# Nanobody substitutions against a DUF4177 domain-containing protein

The target is a DUF4177 domain-containing protein from Geodermatophilaceae.

Target sequence: MPAPARAPGLGGLGWATGYRLGVPTWEYASVITANDAESQRAGVSVKLPGGQSERQQGDTSSVLNRLGSEGWELVSYHSSGAGTWGFEQFWLKRQSGS

Starting nanobody, numbered sequentially along the chain: EVQLVESGGGLVQPGGSLRLSCAASGSIVDVFAMAWYRQAPGKGRELVAGILDSDRTNYADSVKGRFTISRDNAKNTLYLQMNSLRPEDTAVYYCAFLASLPGSVGYTFYWGQGTLVTVSS

The two are predicted to dock like this:
């Protein structure tokens, strides 16, 4: 057997560098918000991997844009409400090391 | 496991008062919101009062000025002071916590079993 993919110009594209490339792994975060009946933001919390949470002021877009600048991608949105309270939860992911 | 246990319900005359308590146990690491809901026979469950971890509160219009939601500093016990009770306040009252568990990145509602309040002459 020729050495797999070692000689330049031997073997197709020389993907020996693909020797067991790790499968992508993901880490997740969430943003939860509370709104009252007048759509006023009553609370925002960001929860990061490891259970760390941060209460924040400001609107949801600002929080999501900041997380986006840190590599987080929004992947799911859920809302729930009862009476005059609305709660929204956003789940985000980013690729973690492998 | 998270367990929420309500207490303080009972039979009371119109105009009377009751104080409901809800104690949480288990491995809650983060509570974002707590609330009291109620459900009268044959009706849907409705929000009575809510409180955020910032202590901001909200009340259903039907209970404003008569009911007060509060919590202790440990955030593991929720209260509802109900004054000037009326027959239409008769319902099963449920506490709910919107909280996360250790290692979780999300929040989930946890519900108690309910405590019956009957307001009748």
């Amino acid at each position: 057997m020729p050495a797999p993919a070692r000689a330049p110009g031997l073997g197709g594209l020389g993907w020996a560098t693909g020797y067991r490339l790790g499968v992508p792994t993901w880490e997740y975060a969430s943003v939860i918000t509370a709104n009252d009946a007048e759509s006023q933001r009553a609370g925002v919390s960001v929860k990061l991997p490891g259970g760390q949470s941060e209460r924040q002021q400001g609107d949801t877009s600002s929080v999501l844009n900041r997380l986006g600048s840190e590599g987080w991608e929004l992947v799911s949105y859920h809302s729930s409400g009862a009476g005059t309270w609305g709660f929204e939860q956003f789940w985000l992911k980013r690729q973690s090391g492998s | 496991e998270v367990q929420l246990v309500e207490s303080g319900g009972g039979l009371v005359q119109p105009g009377g008062s009751l104080r409901l308590s809800c104690a949480a146990s288990g491995s809650i690491v983060d509570v974002f919101a707590m609330a009291w809901y109620r459900q009268a026979p044959g009706k849907g469950r409705e929000l009575v009062a809510g409180i955020l971890d910032s202590d901001r509160t909200n009340y259903a219009d039907s209970v404003k000025g008569r009911f007060t939601i509060s919590r202790d500093n440990a955030k593991n016990t929720l209260y509802l002071q109900m004054n000037s009770l009326r027959p239409e306040d008769t319902a099963v009252y449920y506490c709910a916590f919107l909280a996360s568990l250790p290692g979780s990145v999300g929040y989930t509602f946890y519900w108690g079993q309910g405590t019956l309040v009957t307001v009748s002459s």

All structures and binding effects described here are computational predictions, with no experimental measurements behind them.

## Y107W

Y107W scores above the starting design. In CDR3, Tyr107 lies against target Ile32 and Lys47 and hydrogen-bonds to Ser45. Tryptophan gives up that bond, keeps the backbone bond to target Gln89, and spreads across Ser30, Ile32, Ser45, Val46, Lys47 and Gln89. The broader ring probably covers these strands better. This mutant becomes the template, the design on which further substitutions are made.

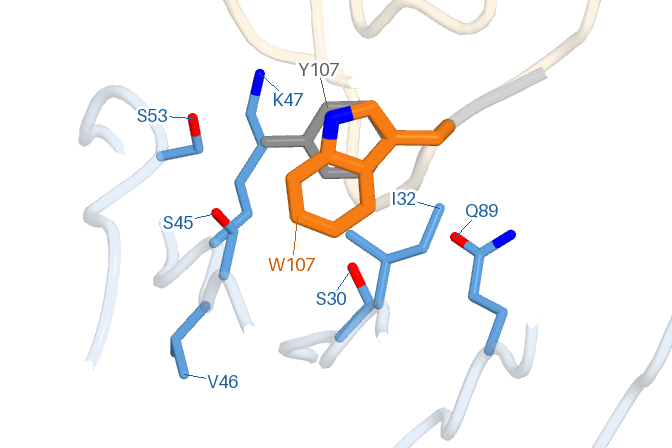
Y107W beside target Ile32, Lys47 and Gln89, with the old side chain gray, the new one orange and target residues blue. Here and below, any dashes link polar atoms that lie close in one sampled model; the discussion ignores those that don't recur across predictions.

## N58W

Predicted affinity rises with N58W. Asn58 in CDR2 already hydrogen-bonds to target Thr84 and rests on Trp85; tryptophan does both and adds packing against Thr84. Binder Ala33, Ala35 and Leu47 also meet target Trp85, suggesting a snugger nonpolar enclosure for that ring. Trp58 joins the template.

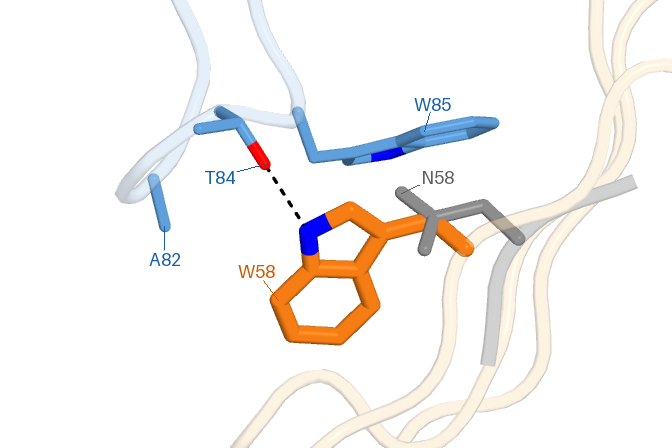
N58W with target Ala82, Thr84 and Trp85.

## R56Y+W58N+A99G+W107Y

R56Y+W58N+A99G+W107Y scores far below the template. It removes both new tryptophans, shrinking coverage of the target strands and losing the packing against target Thr84. Tyr56 in CDR2 gains contacts with target Asp36, Arg41 and Trp85, while position 99 has no steady partner either way. The reversions are plausible culprits, though neither is isolated here.

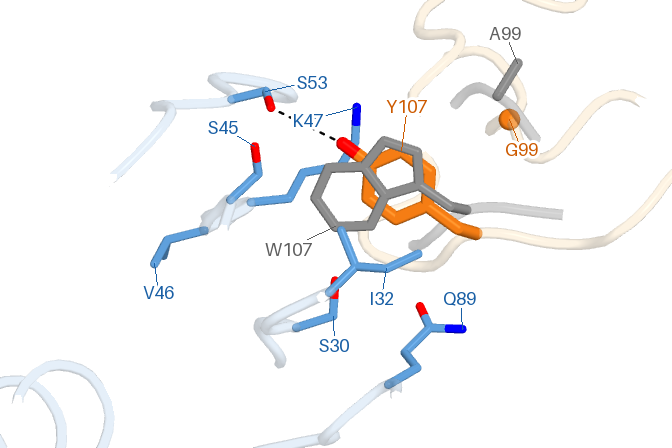
W107Y and A99G, with target Ile32, Lys47 and Gln89.

## D30T+F32L+R56M+W58T

With D30T+F32L+R56M+W58T, predicted affinity falls steeply. In CDR1, Phe32 spans target Ile32, Thr33, Ser45 and Phe87, whereas leucine reaches only Ile32. Thr30 loses the hydrogen bond to target Ser53, Met56 loses the one to Ser39, and Thr58 no longer packs against Thr84. The interface thins in several places, so the blame cannot be apportioned.

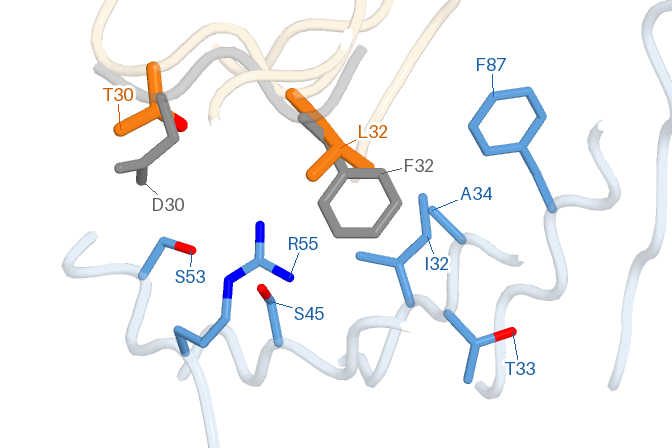
F32L and D30T, with target Ile32, Ser53 and Phe87.

## I51P

I51P scores well below the template. Ile51 in CDR2 only grazes target Trp85, and proline actually sits closer against it. However, binder Ala33 and Leu52 both lose target Phe87. Proline lacks an amide hydrogen and restricts the backbone, so it may distort the support for neighboring residues.

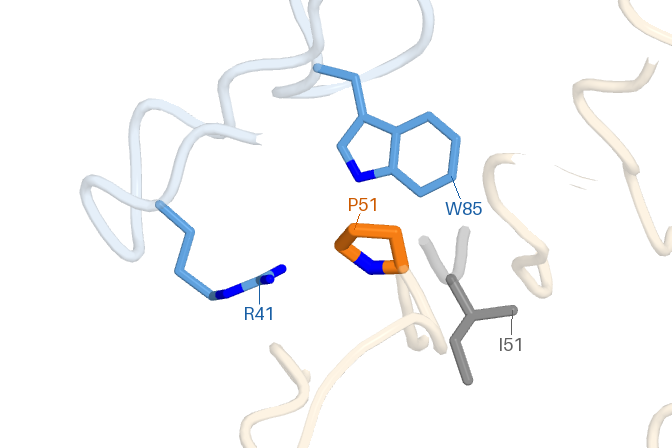
I51P with target Arg41 and Trp85.

## R56S

R56S brings a large fall in predicted affinity. Arg56 lies against target Ser39 and hydrogen-bonds to it, while serine finds no lasting partner. The shorter side chain presumably cannot bridge the gap from CDR2.

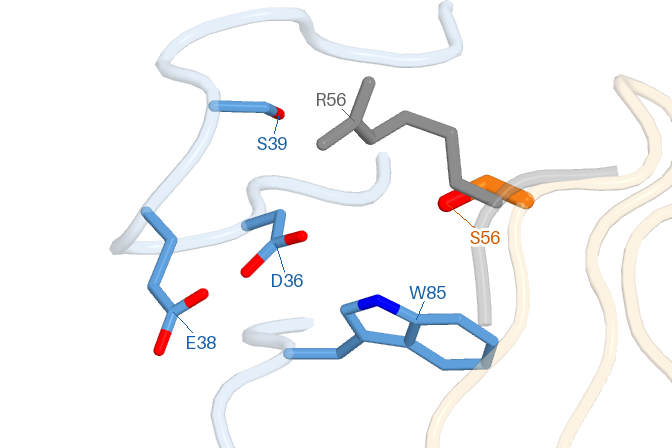
R56S with target Asp36, Glu38, Ser39 and Trp85.

## V29D

V29D scores below the template. Val29 in CDR1 has no steady contact, and aspartate adds a salt bridge to target Lys47. Elsewhere, binder Ala33 and Ala35 lose target Trp85, and Trp58 loses its packing against Thr84. An exposed ion pair may be too little compensation for that.

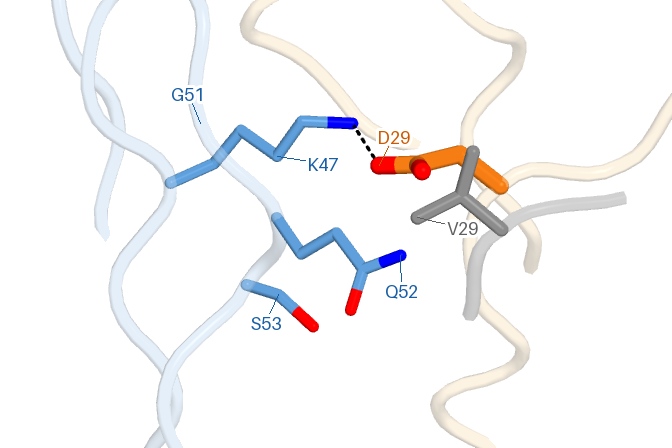
V29D with target Lys47, Gln52 and Ser53.

## G50W+W58Y+G106F+F109S

Predicted affinity falls sharply for G50W+W58Y+G106F+F109S. The rings replacing the glycines do find partners: Trp50 in CDR2 meets target Ala42 and Phe87, and Phe106 in CDR3 meets Trp91. But Tyr58 loses target Thr84 and Ser109 loses Phe87. Those losses, or crowding where the glycines sat, could explain the result.

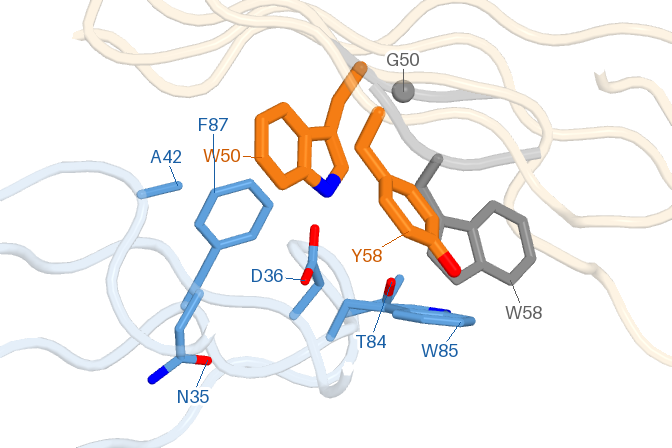
W58Y and G50W, with target Ala42, Thr84, Trp85 and Phe87.

## A35M+R56I+L98P+S104R

A35M+R56I+L98P+S104R scores far below the template, and its placement on the target is unreliable. In the template, Ala35 touches target Trp85, Arg56 bonds to Ser39, Leu98 rests on Ile32 and Phe87, and the Ser104 backbone bonds to Lys47. A proline in CDR3 or an arginine near that lysine could be disruptive, but no trustworthy contacts show the cause.

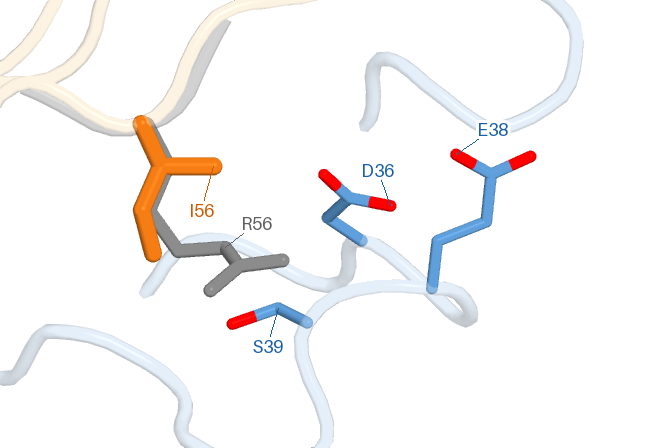
R56I laid onto the template's pose, with target Asp36, Glu38 and Ser39.

## L101G

L101G lowers predicted affinity. Leu101 in CDR3 binds target Lys47 through its backbone, a hydrogen bond glycine could make in principle but does not. Binder Leu52 also loses target Phe87. The leucine may help hold the loop in shape.

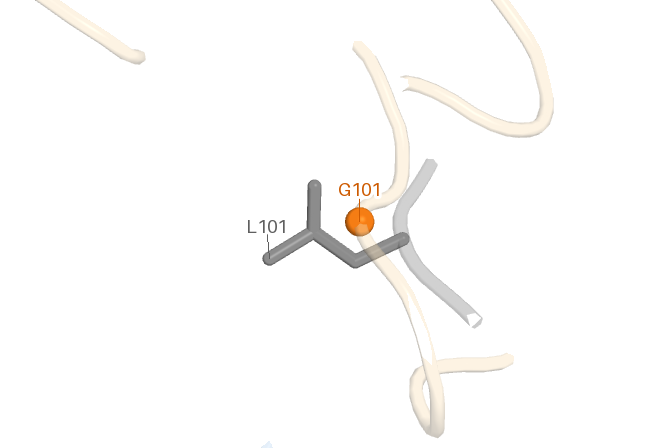
L101G, with the template laid onto the mutant's pose and no target residue near enough to draw.

## F32I+G50T+S100W+V105T

F32I+G50T+S100W+V105T scores far below the template and yields no dependable model of the complex. It replaces the broadly packed Phe32 ring, the Ser100 hydroxyl that bonds to target Lys47, and Val105, which sits against target Tyr28 and Trp91. It also enlarges Gly50 beside target Trp85. Any of these could contribute.

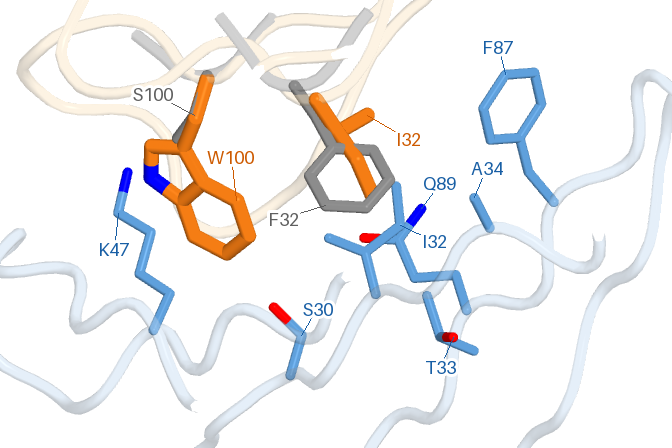
F32I and S100W laid onto the template's pose, with target Ile32, Lys47 and Phe87.

## D53Y

Predicted affinity is essentially unchanged by D53Y. Asp53 in CDR2 forms a salt bridge with target Arg55; tyrosine instead lies against Arg55 and Gly43 and hydrogen-bonds to the Val44 backbone. Binder Asp30 takes over the salt bridge, so the exchange looks roughly even. The template keeps Asp53.

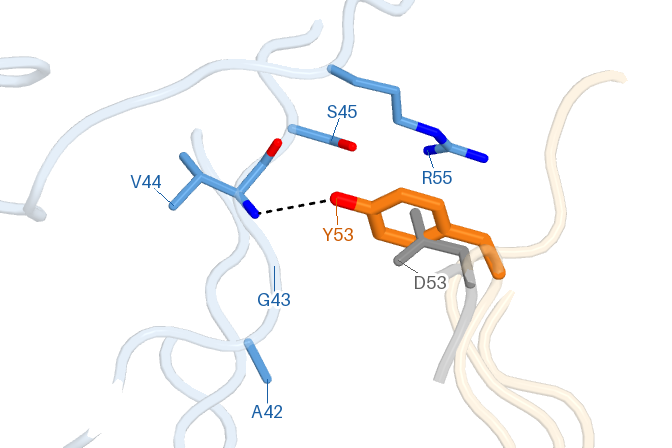
D53Y with target Gly43, Val44 and Arg55.

## V29D+A33M+D53Y+F109I

V29D+A33M+D53Y+F109I scores above the template. Asp29 pairs with target Lys47 and bonds to the Ser53 backbone, Tyr53 covers target Gly43 and Arg55, and binder Asp30 pairs with that arginine. Met33 in CDR1 keeps target Phe87 but loses Trp85, while Ile109 loses Phe87. Framework Leu47 shifts from target Trp85 to Ala82 and Gly83.

Neither V29D nor D53Y helps alone, so the gain may come from the combination or from the other substitutions. All four enter the template.

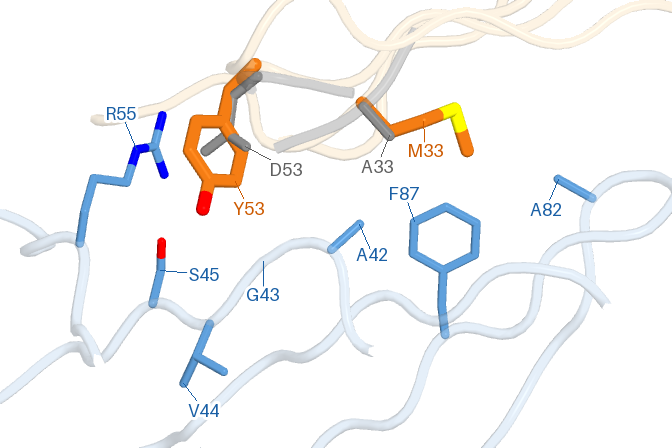
D53Y and A33M, with target Gly43, Arg55 and Phe87.

## D30S+S100D+S104Y+G106Q

For D30S+S100D+S104Y+G106Q, predicted affinity falls a long way and the binding orientation is uncertain. The mutant removes the Asp30 charge facing target Arg55, replaces both CDR3 serines that bond to target Lys47, and enlarges Gly106 near target Gln89 and Trp91. Asp100 might seem a natural partner for the lysine, but its own effect cannot be separated.

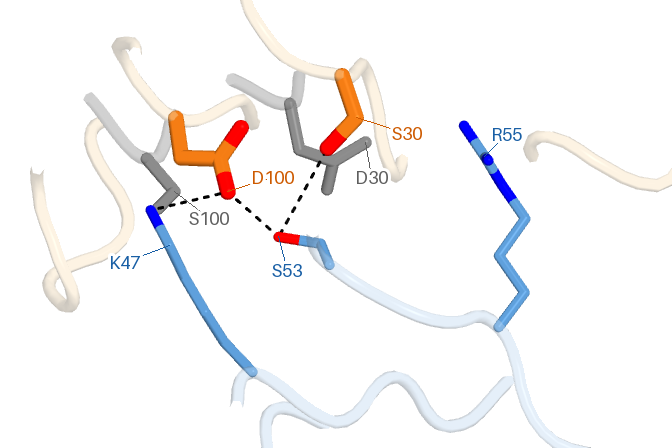
S100D and D30S, with target Lys47, Ser53 and Arg55.

## R56W

R56W scores below the template. Here Arg56 forms a salt bridge with target Asp36 and lies against Ala42 and Trp85. Tryptophan hydrogen-bonds to Asp36 and touches Ser39, Arg41 and Trp85, but carries no charge. With the serine result, this suggests the site prefers both reach and positive charge.

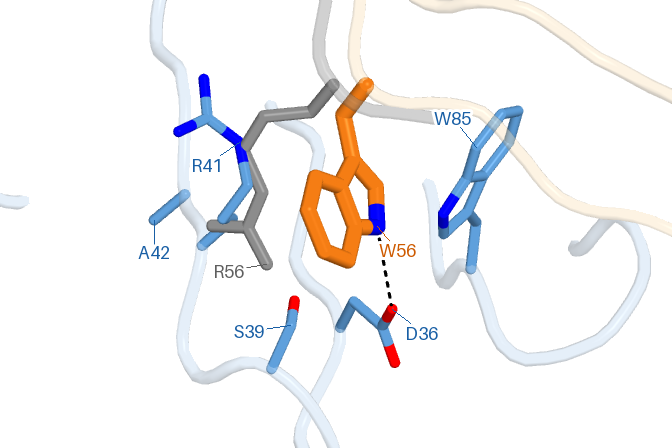
R56W with target Asp36, Ser39, Arg41 and Trp85.

## D29E+L52F+L98I+S100N

Predicted affinity falls with D29E+L52F+L98I+S100N, conservative as it looks. Glu29 and Asn100 both retain target Lys47, and Glu29 adds Gln52. However, Phe52 in CDR2 trades target Ala42 and Phe87 for Ser39, and Ile98 in CDR3 loses target Ile32. A poorer nonpolar fit is a reasonable but unproven explanation.

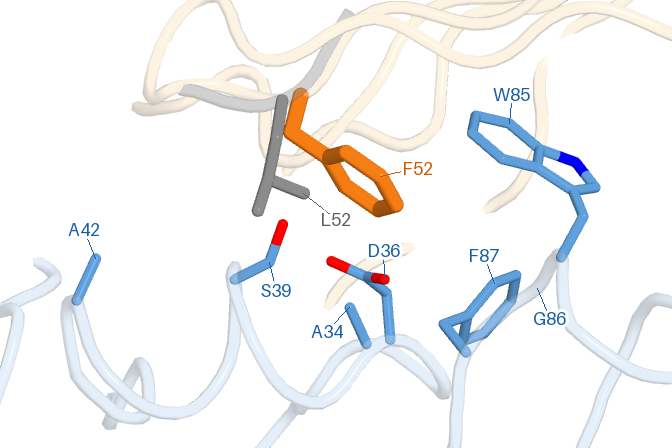
L52F with target Ala34, Ala42, Trp85 and Phe87.

## F32H+S54H+P102E+S104R

F32H+S54H+P102E+S104R scores far below the template. The smaller, more polar His32 keeps target Ile32 and Ala34 but loses Thr33, Gly43, Ser45 and Phe87. Arg104 retains only the backbone bond to target Lys47, and positions 54 and 102 remain marginal. Position 32 shows the clearest damage, although it is not tested alone.

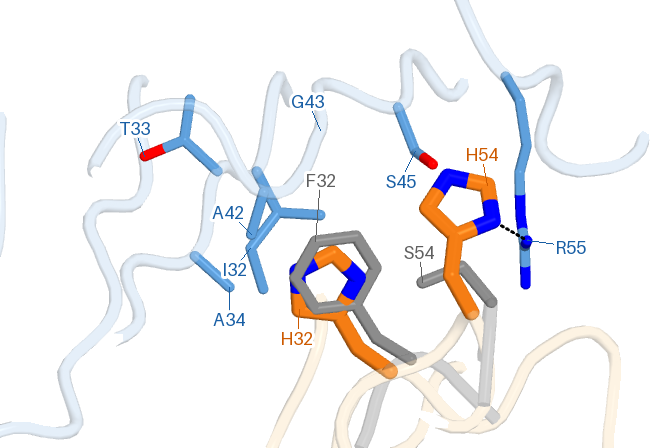
F32H and S54H, with target Ile32, Ala34, Ser45 and Arg55.

## W107Y

Restoring tyrosine with W107Y lowers predicted affinity. It hydrogen-bonds to target Ser53 and keeps the backbone bond to Gln89, but the indole's broad footprint shrinks to Ile32. Binder Phe32 also loses target Phe87. Tryptophan is thus favored in both backgrounds, probably for its surface area.

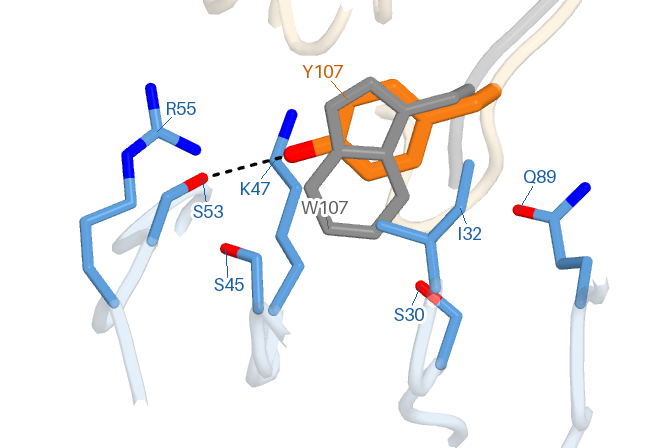
W107Y with target Ile32, Lys47, Ser53 and Gln89.

## Y53D

Y53D scores far below the template. Aspartate regains the salt bridge to target Arg55 but loses Gly43. A substitution that was neutral earlier therefore matters greatly in this background. With binder Asp29 and Asp30 present, another acid may be unwelcome, though the contacts alone do not explain so large a fall.

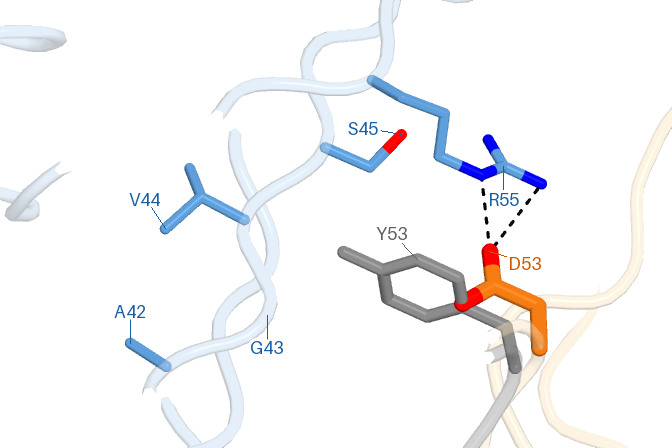
Y53D with target Gly43, Val44 and Arg55.

## The final design

The best design is V29D+A33M+D53Y+N58W+Y107W+F109I. It scores far above the starting nanobody, and its interface is predicted with confidence.

Final sequence: EVQLVESGGGLVQPGGSLRLSCAASGSIDDVFMMAWYRQAPGKGRELVAGILYSDRTWYADSVKGRFTISRDNAKNTLYLQMNSLRPEDTAVYYCAFLASLPGSVGWTIYWGQGTLVTVSS

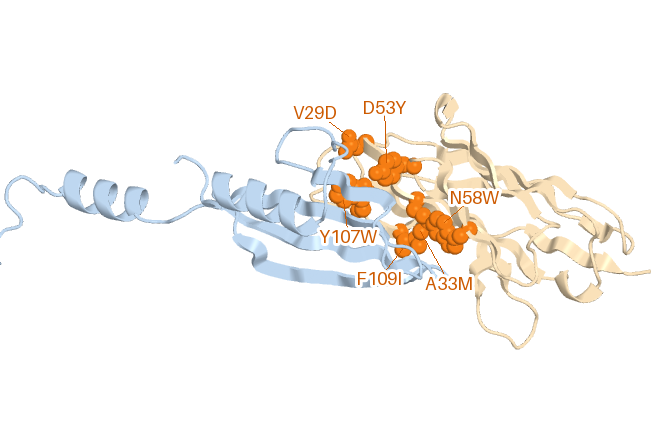
The final complex, with the target pale blue, the binder pale orange and side chains differing from the start as orange spheres.

## What this target wants

The predictions favor broad aromatic side chains: Trp107 across the target strands around Ile32 and Lys47, Trp58 against target Trp85 and Phe87, and Tyr53, in the final background, against target Gly43 and Arg55. Binder Phe32, Leu52 and Leu98 complete the nonpolar surface around target Phe87, although their replacements were tested only in combinations.

Around that surface, the favored design matches charges: Arg56 to target Asp36, Asp30 to target Arg55, and Asp29 to target Lys47, the last being no benefit when introduced alone. That lysine also receives hydrogen bonds from binder Ser100, Ser104 and the Leu101 backbone.

The predictions disfavor proline at binder position 51, glycine at 101, serine or tryptophan at 56, and tyrosine at 107. They also warn against remodeling several contact residues of CDR3 at once, and against assuming that a new salt bridge will repay lost packing.